The target was RNA polymerase sigma-70 factor from Chitinophagaceae.

Target sequence: MSTLSIYEQQELFKKIAAGDIAAFRQLFDLYRLRLFAAALKITKSGYAAEEIVQEIFTALWESRSNLENVENPPAYIFTVAYNKTFRFLKKTAGDNARLQALMKRAEDRDNHTEEWIDVRESQQILEFAIRQLPTKRQLIYRLSREEGLSYEQIAERLHLSKLTVKKQMALALQNLRSIVSKHSPLIALFLF

Starting binder sequence: MTEREKILAEIEETAKDIRENKKDVKKDFKENGSLSDESMEKLRQVVKGVFGIDYLMMRLEQL

A model of the two together, with the target as the first chain:
């Protein structure tokens, strides 16, 4: 299931309020890529976007007792998200050197962002998803797609069979498609 | 208007507001090297609008 109804999310919230870690992981998986994409669009920094997503979910967990009676879970989550993102920017605005750097990056990129998601932001979302792969699978994926090595060359370099490399690449592509499609179907269509 | 059409119209309006407010914030920064209180409020509205569009997109997925 790639999405949950409002009712199903209300049930997740009630479980999380009771301390259910598995329900919290399910909520994290449902929202993380979408929240990352939005934070990335605002901050123009993958590192800032990762930090903001972590702060959002930390806040949701720490204040989990507030979740029991929330009528609109998506609206609640996006409200927490924009508050954390704005707080990040406000702190950056109070640091003039960081503000200068942020505004310079935004100006250099802005002439080409007429679409909801541009190519650079799509690449950073994919990079976020790649980092969630198991370490060995991630390495094999990068050797193939970033360095252009054949499966034979990867197998030789890593002392693995060609069959093992092929299987790991297939799993990597399945994992990436699942992660992106589950949380951002529009991005998945664009990237895959 | 259908619910889908209402949501799409709200997304379009929000995107327009984001573009206008971003433009104002960039101009203030270019002219002054810092952000005024008025520009900080416009930046808050930009952030709210971006997450608001994500919320509206999720509503479309559930129709």
């Amino acid at each position: 299931m790639s999405t949950l109804s409002i009712y199903e999310q209300q049930e997740l919230f009630k479980k999380i309020a009771a301390g259910d870690i598995a329900a919290f992981r399910q909520l994290f998986d449902l929202y993380r890529l979408r929240l990352f994409a939005a934070a990335l669009k605002i901050t123009k920094s993958g590192y800032a976007a990762e930090e903001i997503v972590q702060e959002i979910f930390t806040a949701l967990w720490e204040s989990r007792s507030n979740l029991e009676n929330v009528e609109n879970p998506p609206a609640y989550i996006f409200t927490v998200a924009y508050n954390k993102t704005f707080r990040f920017l406000k702190k950056t605005a109070g640091d003039n050197a960081r503000l200068q750097a942020l505004m310079k990056r935004a100006e250099d990129r802005d002439n080409h962002t007429e679409e909801w998601i541009d190519v650079r932001e799509s690449q950073q979302i994919l990079e976020f998803a790649i980092r969630q792969l198991p370490t060995k699978r991630q390495l094999i994926y990068r050797l193939s797609r970033e360095e252009g090595l054949s499966y034979e060359q990867i197998a030789e370099r890593l002392h693995l069979s060609k069959l093992t490399v092929k299987k790991q690449m297939a799993l990597a592509l399945q994992n990436l498609r699942s992660i992106v499609s589950k949380h951002s179907p529009l991005i998945a269509l664009f990237l895959f | 208007m259908t619910e889908r059409e209402k949501i799409l119209a709200e997304i379009e309006e929000t995107a327009k507001d984001i573009r206008e407010n971003k433009k104002d914030v960039k101009k203030d920064f270019k002219e002054n090297g810092s952000l005024s209180d008025e520009s900080m409020e416009k930046l808050r509205q930009v952030v709210k609008g971006v997450f608001g569009i994500d919320y509206l997109m999720m509503r479309l997925e559930q129709l």

All structures and binding outcomes described here were predicted by computation, and none was measured.

## Variant 1: positions 51, 54 and 58

The starting binder, the first parent sequence, received three edits in helix 2: F to L at position 51, D to I at 54 and M to Y at 58. F51 had nestled among the target's L35, A38, I42, F78, A81, Y82 and T85, while D54 and M58 both touched its R34 and F78. The variant ranked far lower and had no reliable pose. Removing the enclosed ring probably cost packing, though any of the edits could have contributed.

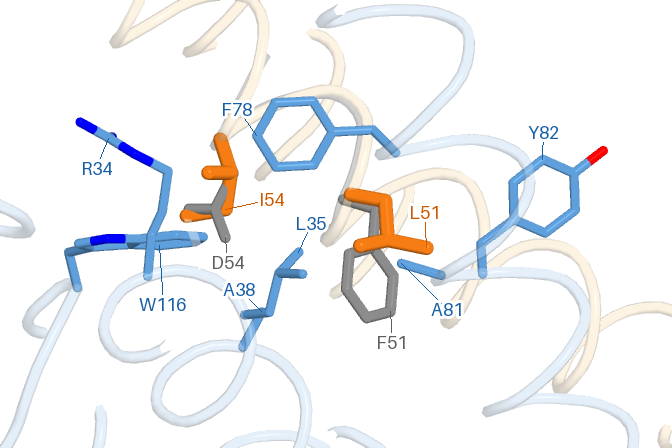
F to L at 51 and D to I at 54, overlaid on the parent pose near target R34, F78 and Y82, with old side chains gray, new ones orange and target residues blue. These views use one predicted model apiece and draw its polar contacts as dashes; some don't hold up in repeat predictions, and the text doesn't count them.

## Variant 2: positions 40, 51 and 55

The edits were M to D at position 40, F to M at 51 and Y to H at 55. Flanking F51 on helix 2, M40 had touched target F86, K90 and A93, and Y55 had hydrogen-bonded to target N72 while resting on P74, A75 and F78. Predicted affinity fell sharply. The binder could not be placed with confidence, plausibly because all three edits reduced hydrophobic surface.

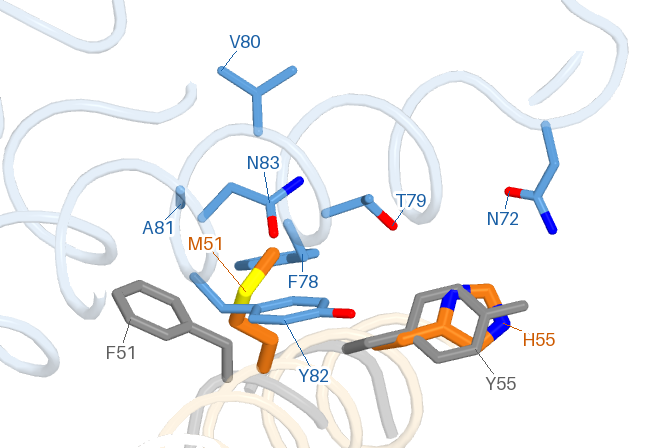
F to M at 51 and Y to H at 55, overlaid on the parent pose near target N72, F78 and Y82.

## Variant 3: positions 26, 44 and 55

This variant combined K to L at position 26, R to L at 44 and Y to W at 55. K26, in helix 1, had formed a salt bridge with target D110, R44 had leaned on target F86, and Y55 had bonded to target N72. It scored below the parent sequence. No dependable pose emerged, but losing the lysine's charge or the tyrosine's hydroxyl may have mattered.

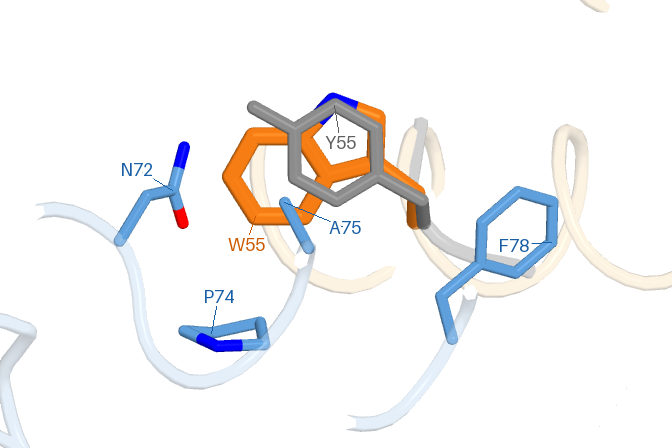
Y to W at 55, with target N72, P74, A75 and F78.

## Variant 4: position 51

A single edit, F to Y at position 51, added a hydroxyl to the ring surrounded by target residues including L35, I42 and F78. The predicted loss was large, and the binding mode became uncertain. This mostly nonpolar pocket probably offered the hydroxyl neither room nor a hydrogen-bond partner.

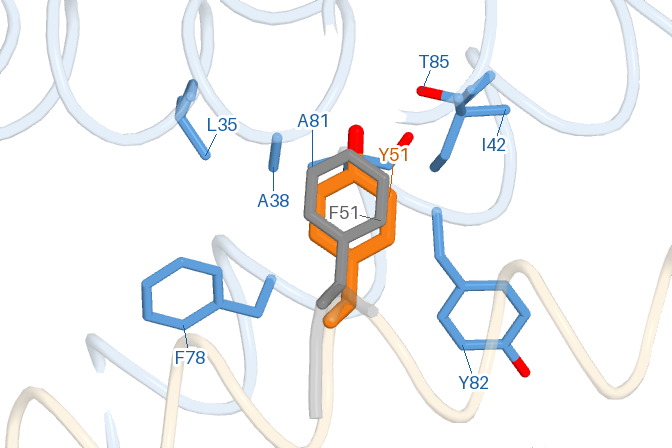
F to Y at 51, overlaid on the parent pose among target L35, I42, F78 and Y82.

## Variant 5: positions 22, 35 and 48

The binder changed from K to R at position 22, L to K at 35 and K to P at 48. K22 had paired with target D110 near target K44, the loop residue L35 had touched target L99, and K48 had lain against target Y82. The modelled interaction got much weaker, with no clear pose. Proline lacks a backbone amide hydrogen and may have distorted helix 2, although its effect was not isolated.

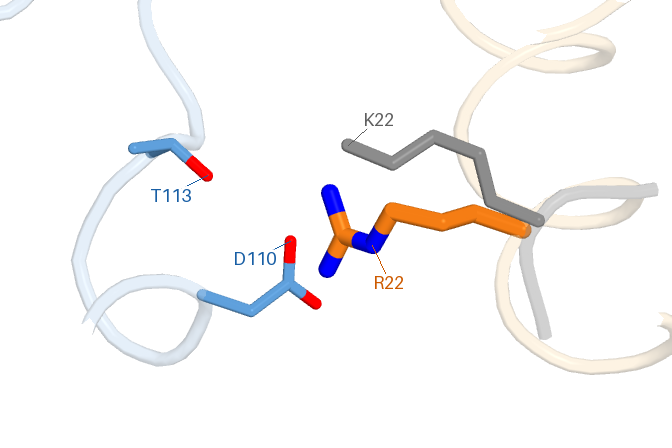
K to R at 22, overlaid on the parent pose near target D110 and T113.

## Variant 6: position 43

L to A at position 43 shortened a helix 2 side chain that had touched target L89. The ranking was essentially unchanged, and the edit was not kept. In a shifted pose, binder A43, K22 and V25 met target F190, while binder K26 lost its salt bridge. The new contacts may have offset those lost.

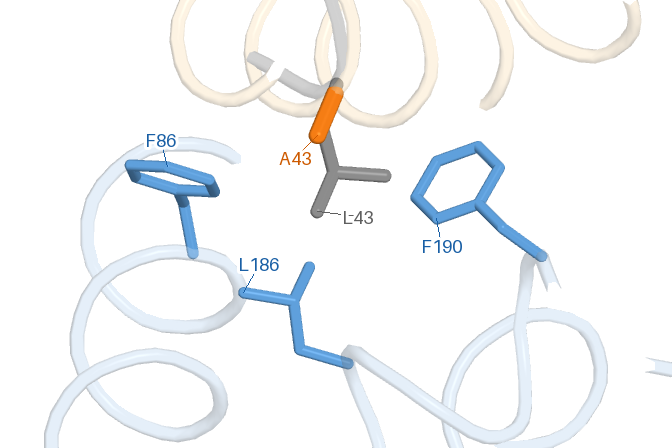
L to A at 43, with the parent overlaid on the new pose near target F86, L186 and F190.

## Variant 7: position 54

D to E at position 54 lengthened an acidic side chain that had rested against target R34 and F78. Predicted affinity rose sharply, and this variant became the parent sequence. E54 retained both contacts, reached target A38 and formed a salt bridge with R34. The extra methylene probably brought the carboxylate within reach of the arginine while adding some packing.

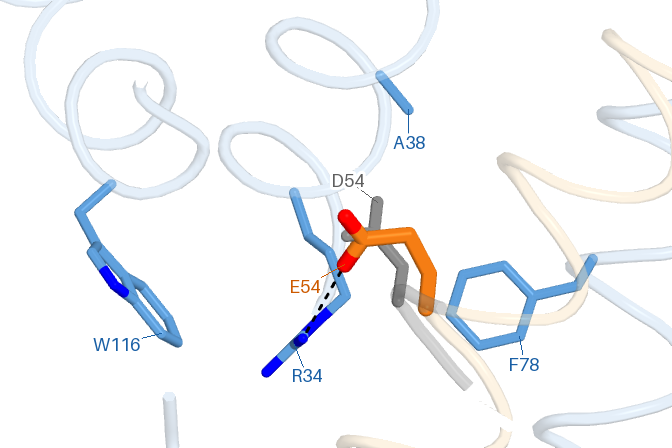
D to E at 54, with target R34, A38, F78 and W116.

## Variant 8: positions 29, 50 and 57

The edits were F to Y at position 29, V to T at 50 and M to K at 57. On the target, F29 of binder helix 1 had touched L99, Q100 and M103. V50 had met target A38 and I42, and M57 target W116. The variant ranked higher and became the parent sequence, with E54 retained. Y29 stayed against target L99 and M103, T50 kept valine's contacts, and K57 sat near the like-charged target K41. These contacts did not explain the predicted gain, and no single edit could be credited.

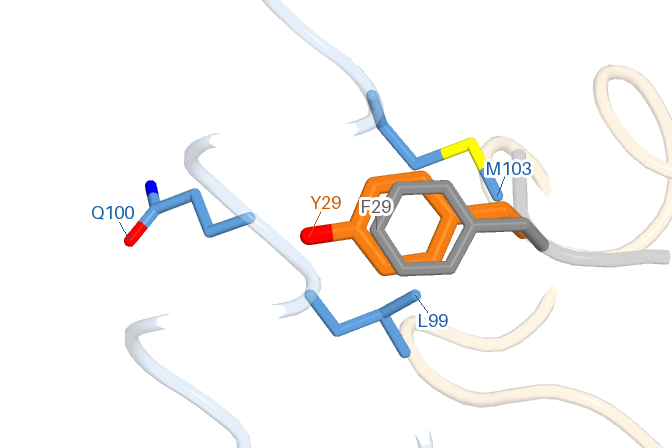
F to Y at 29, with target L99, Q100 and M103.

## Variant 9: positions 40, 50 and 62

M to I at position 40 came with T to V at 50 and Q to N at 62. M40 had spanned target F86, K90 and A93, T50 had touched target A38 and I42, and Q62 had hydrogen-bonded to the backbone of target L4. The result was a predicted loss. I40 reached only F86, V50 kept the same partners, and N62 merely grazed L4. The shorter, branched isoleucine may have covered its patch less well than methionine.

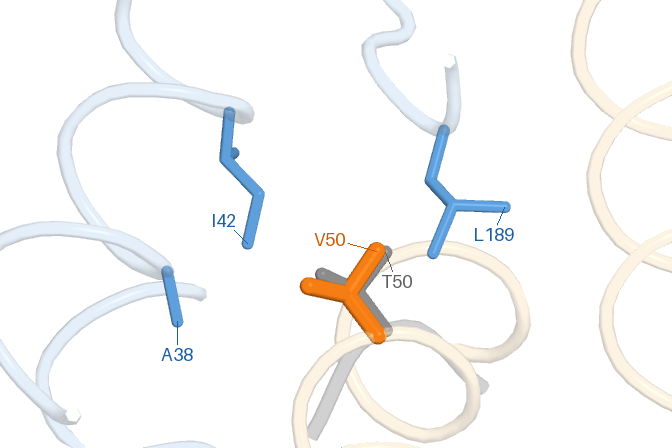
T to V at 50, with target A38, I42 and L189.

## Variant 10: position 47

V to L at position 47 enlarged a helix 2 residue seated among target I42, Y82, T85 and F86. The variant scored far below the parent sequence. L47 also reached target L89, but the pose shifted, and binder Y29 and L35 left target L99 for F190. Leucine was probably too bulky for the site and displaced the binder.

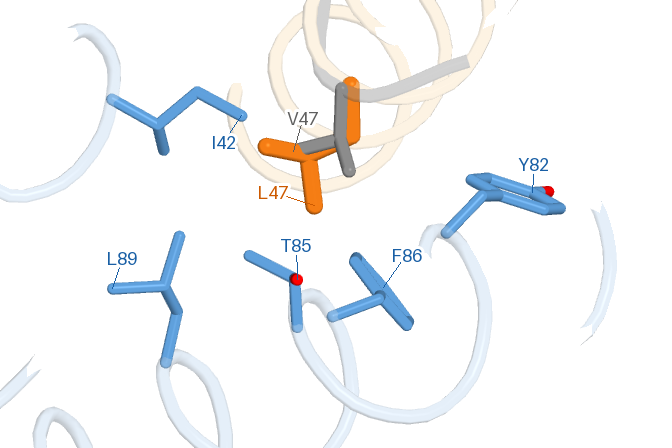
V to L at 47, with the parent overlaid on the new pose near target I42, Y82, F86 and L89.

## Variant 11: positions 29, 57 and 62

This variant carried Y to F at position 29, K to E at 57 and Q to N at 62. Y29 had touched target L99 and M103, K57 had sat near target K41, and Q62 had bonded to target L4. The modelled interaction got weaker. The pose moved, with F29 on target L99 and Q100, E57 just brushing target R34, and N62 hydrogen-bonded to target T3. Reversing the charge created no salt bridge with K41, so the apparent repulsion may have mattered little.

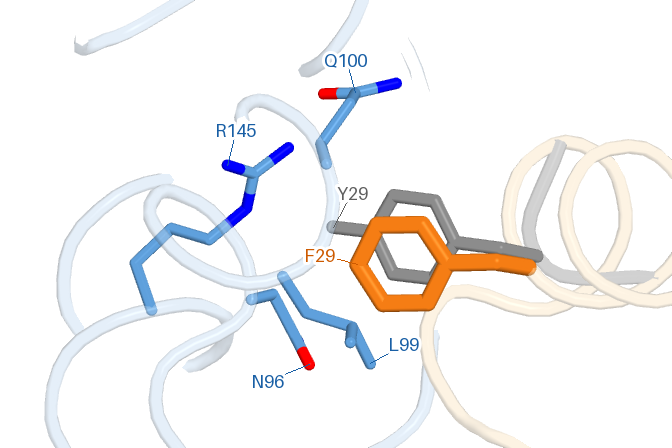
Y to F at 29, with the parent overlaid on the new pose near target N96, L99 and Q100.

## Variant 12: positions 18, 57 and 61

The edits were I to V at position 18, K to L at 57 and E to D at 61. I18, in helix 1, had made no lasting target contact, K57 had neighboured target K41, and E61 had formed a salt bridge with target R34. Predicted affinity fell steeply. V18 skimmed target W116, L57 skimmed R34, and D61 kept the salt bridge, so the contacts left the size of the drop unexplained.

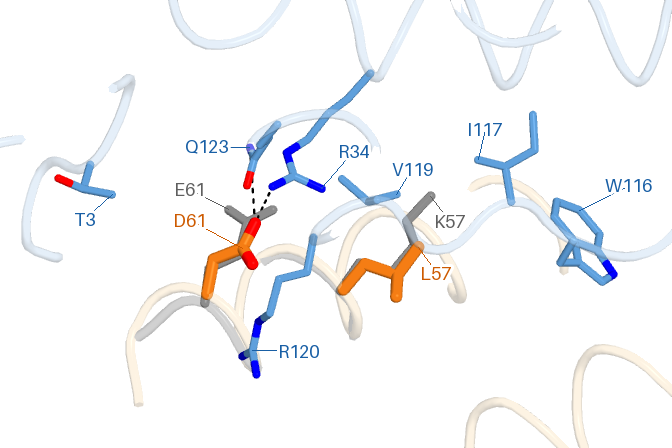
E to D at 61 and K to L at 57, with target R34, W116 and R120.

## Variant 13: position 62

Q to N at position 62 was tried alone, shortening the amide side chain that had bonded to the backbone of target L4. It ranked about level with the parent sequence, which stayed in place. N62 made only glancing contact with target T3 and L4. The hydrogen bond thus seemed dispensable, suggesting that the predicted losses in variants 9 and 11 involved their other edits.

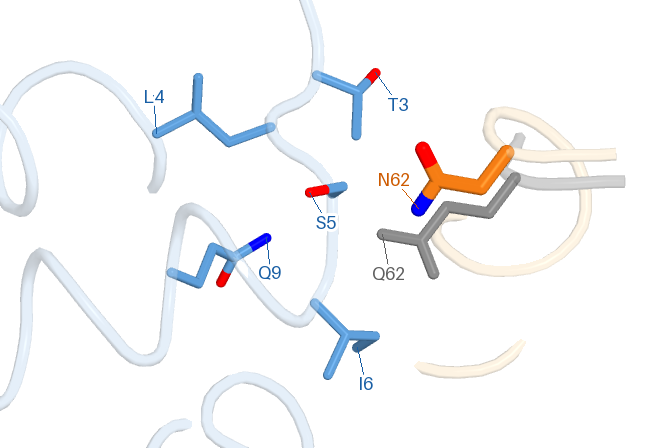
Q to N at 62, with target T3, L4 and Q9.

## Variant 14: position 45

Q to M at position 45 replaced a helix 2 residue with no persistent target contact. Predicted affinity hardly moved, and the edit was dropped. Methionine found no steady partner either, probably because this position lay outside the interface.

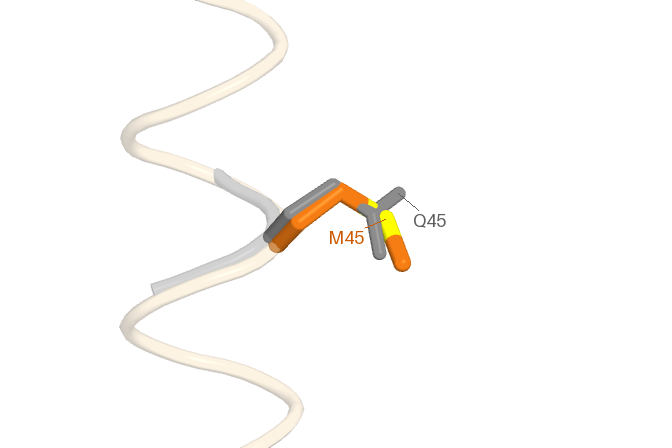
Q to M at 45, with no target residue close enough to draw.

## Variant 15: positions 29, 35 and 62

The binder changed from Y to Q at position 29, L to V at 35 and Q to M at 62. Its Y29 and L35 had shared target L99, and Q62 had bonded to target L4. The modelled interaction stayed about as strong, and the parent sequence was retained. Q29 touched target Q100, V35 kept L99, and M62 lay against target T3 and I6. Binder E54 lost its salt bridge, but new packing, including binder M58 against target T3 and L30, may have compensated.

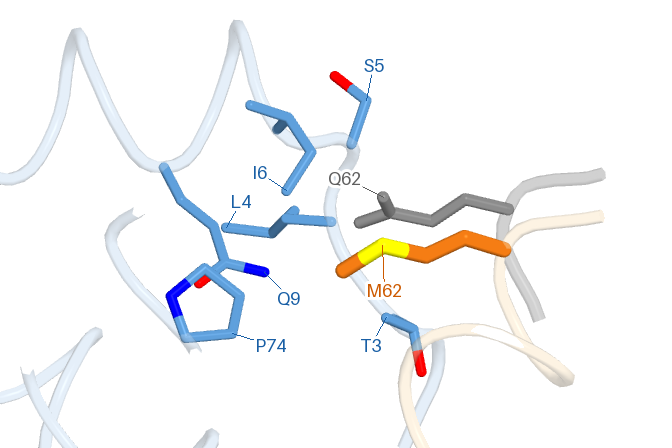
Q to M at 62, with target T3, L4 and I6.

## Variant 16: positions 47, 53 and 62

Three side chains grew: V to I at position 47, I to F at 53 and Q to Y at 62. V47 had sat among target I42, Y82, T85 and F86, I53 had touched target W116, and Q62 had bonded to target L4. A large predicted loss followed. I47 added target L89, F53 lost W116, and Y62 hydrogen-bonded to both L4 and target Q9. Crowding at 47 would agree with variant 10, although the lost tryptophan contact could also have mattered.

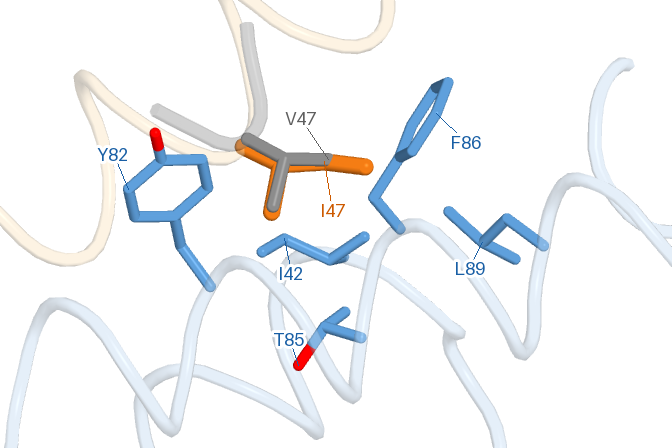
V to I at 47, with target I42, Y82, T85, F86 and L89.

## Variant 17: positions 29, 55 and 61

Y to F at position 29 accompanied Y to P at 55 and E to Y at 61. Y29 had touched target L99 and M103, Y55 had engaged target N72, P74, A75 and F78, and E61 had paired with target R34. The variant ranked far lower and gave no trustworthy pose. Proline removed an aromatic ring and may have bent helix 2, while tyrosine at 61 could not supply a salt bridge.

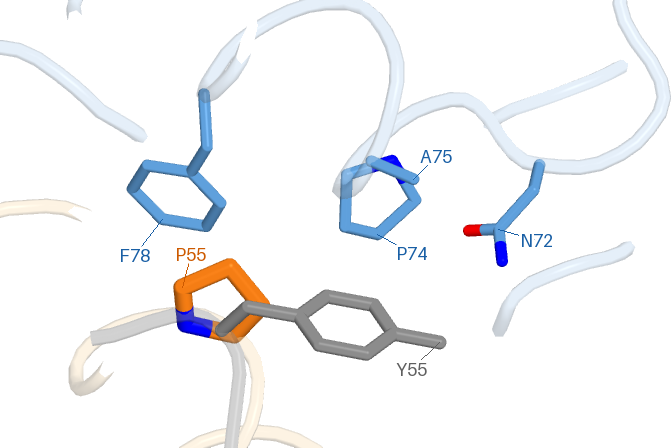
Y to P at 55, overlaid on the parent pose near target N72, P74 and F78.

## Variant 18: positions 50, 53 and 61

The edits were T to S at position 50, I to T at 53 and E to L at 61. T50 had met target A38 and I42, I53 target W116, and E61 target R34. This variant scored far below the parent sequence, and its placement was unresolved. Reduced nonpolar surface at 50 and 53 and the missing charge at 61 were all plausible causes.

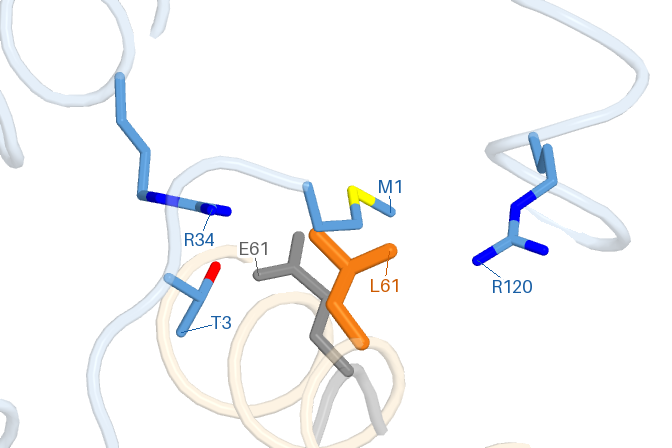
E to L at 61, overlaid on the parent pose near target T3, R34 and R120.

## Final design

Variant 8 was the best overall and ranked far higher than the start. It carried D to E at position 54, F to Y at 29, V to T at 50 and M to K at 57.

Final binder sequence: MTEREKILAEIEETAKDIRENKKDVKKDYKENGSLSDESMEKLRQVVKGTFGIEYLKMRLEQL

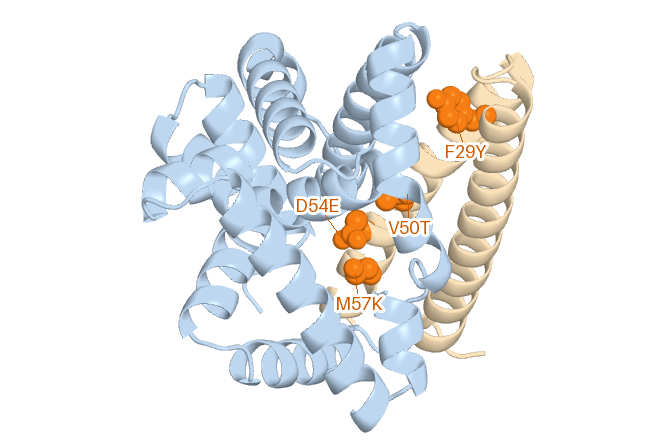
The final complex, with the target pale blue, the binder pale orange and side chains that differ from the start as orange spheres.

## What the predictions favored

The predictions favored an intact helix 2 with a closely fitted hydrophobic face. Phenylalanine at binder position 51 suited the pocket lined by target L35, I42, F78 and Y82, and valine suited position 47. One added hydroxyl at 51 or one added carbon at 47 brought a large predicted loss. Binder M40, I53, Y55 and M58 extended this face, though they were edited only in combinations.

Beside target R34, glutamate was strongly favored over aspartate at binder position 54. Glutamate also appeared preferable at 61, where every replacement came in a variant that ranked far lower. Binder Y29, T50 and K57 were favored as a set, while positions 43, 45 and 62 tolerated single edits without a predicted gain.

The predictions argued against extra bulk at 47 and a hydroxyl at 51. Less directly, they also disfavored proline within helix 2, loss of the ring at 51 and removal of the acidic side chains facing target R34.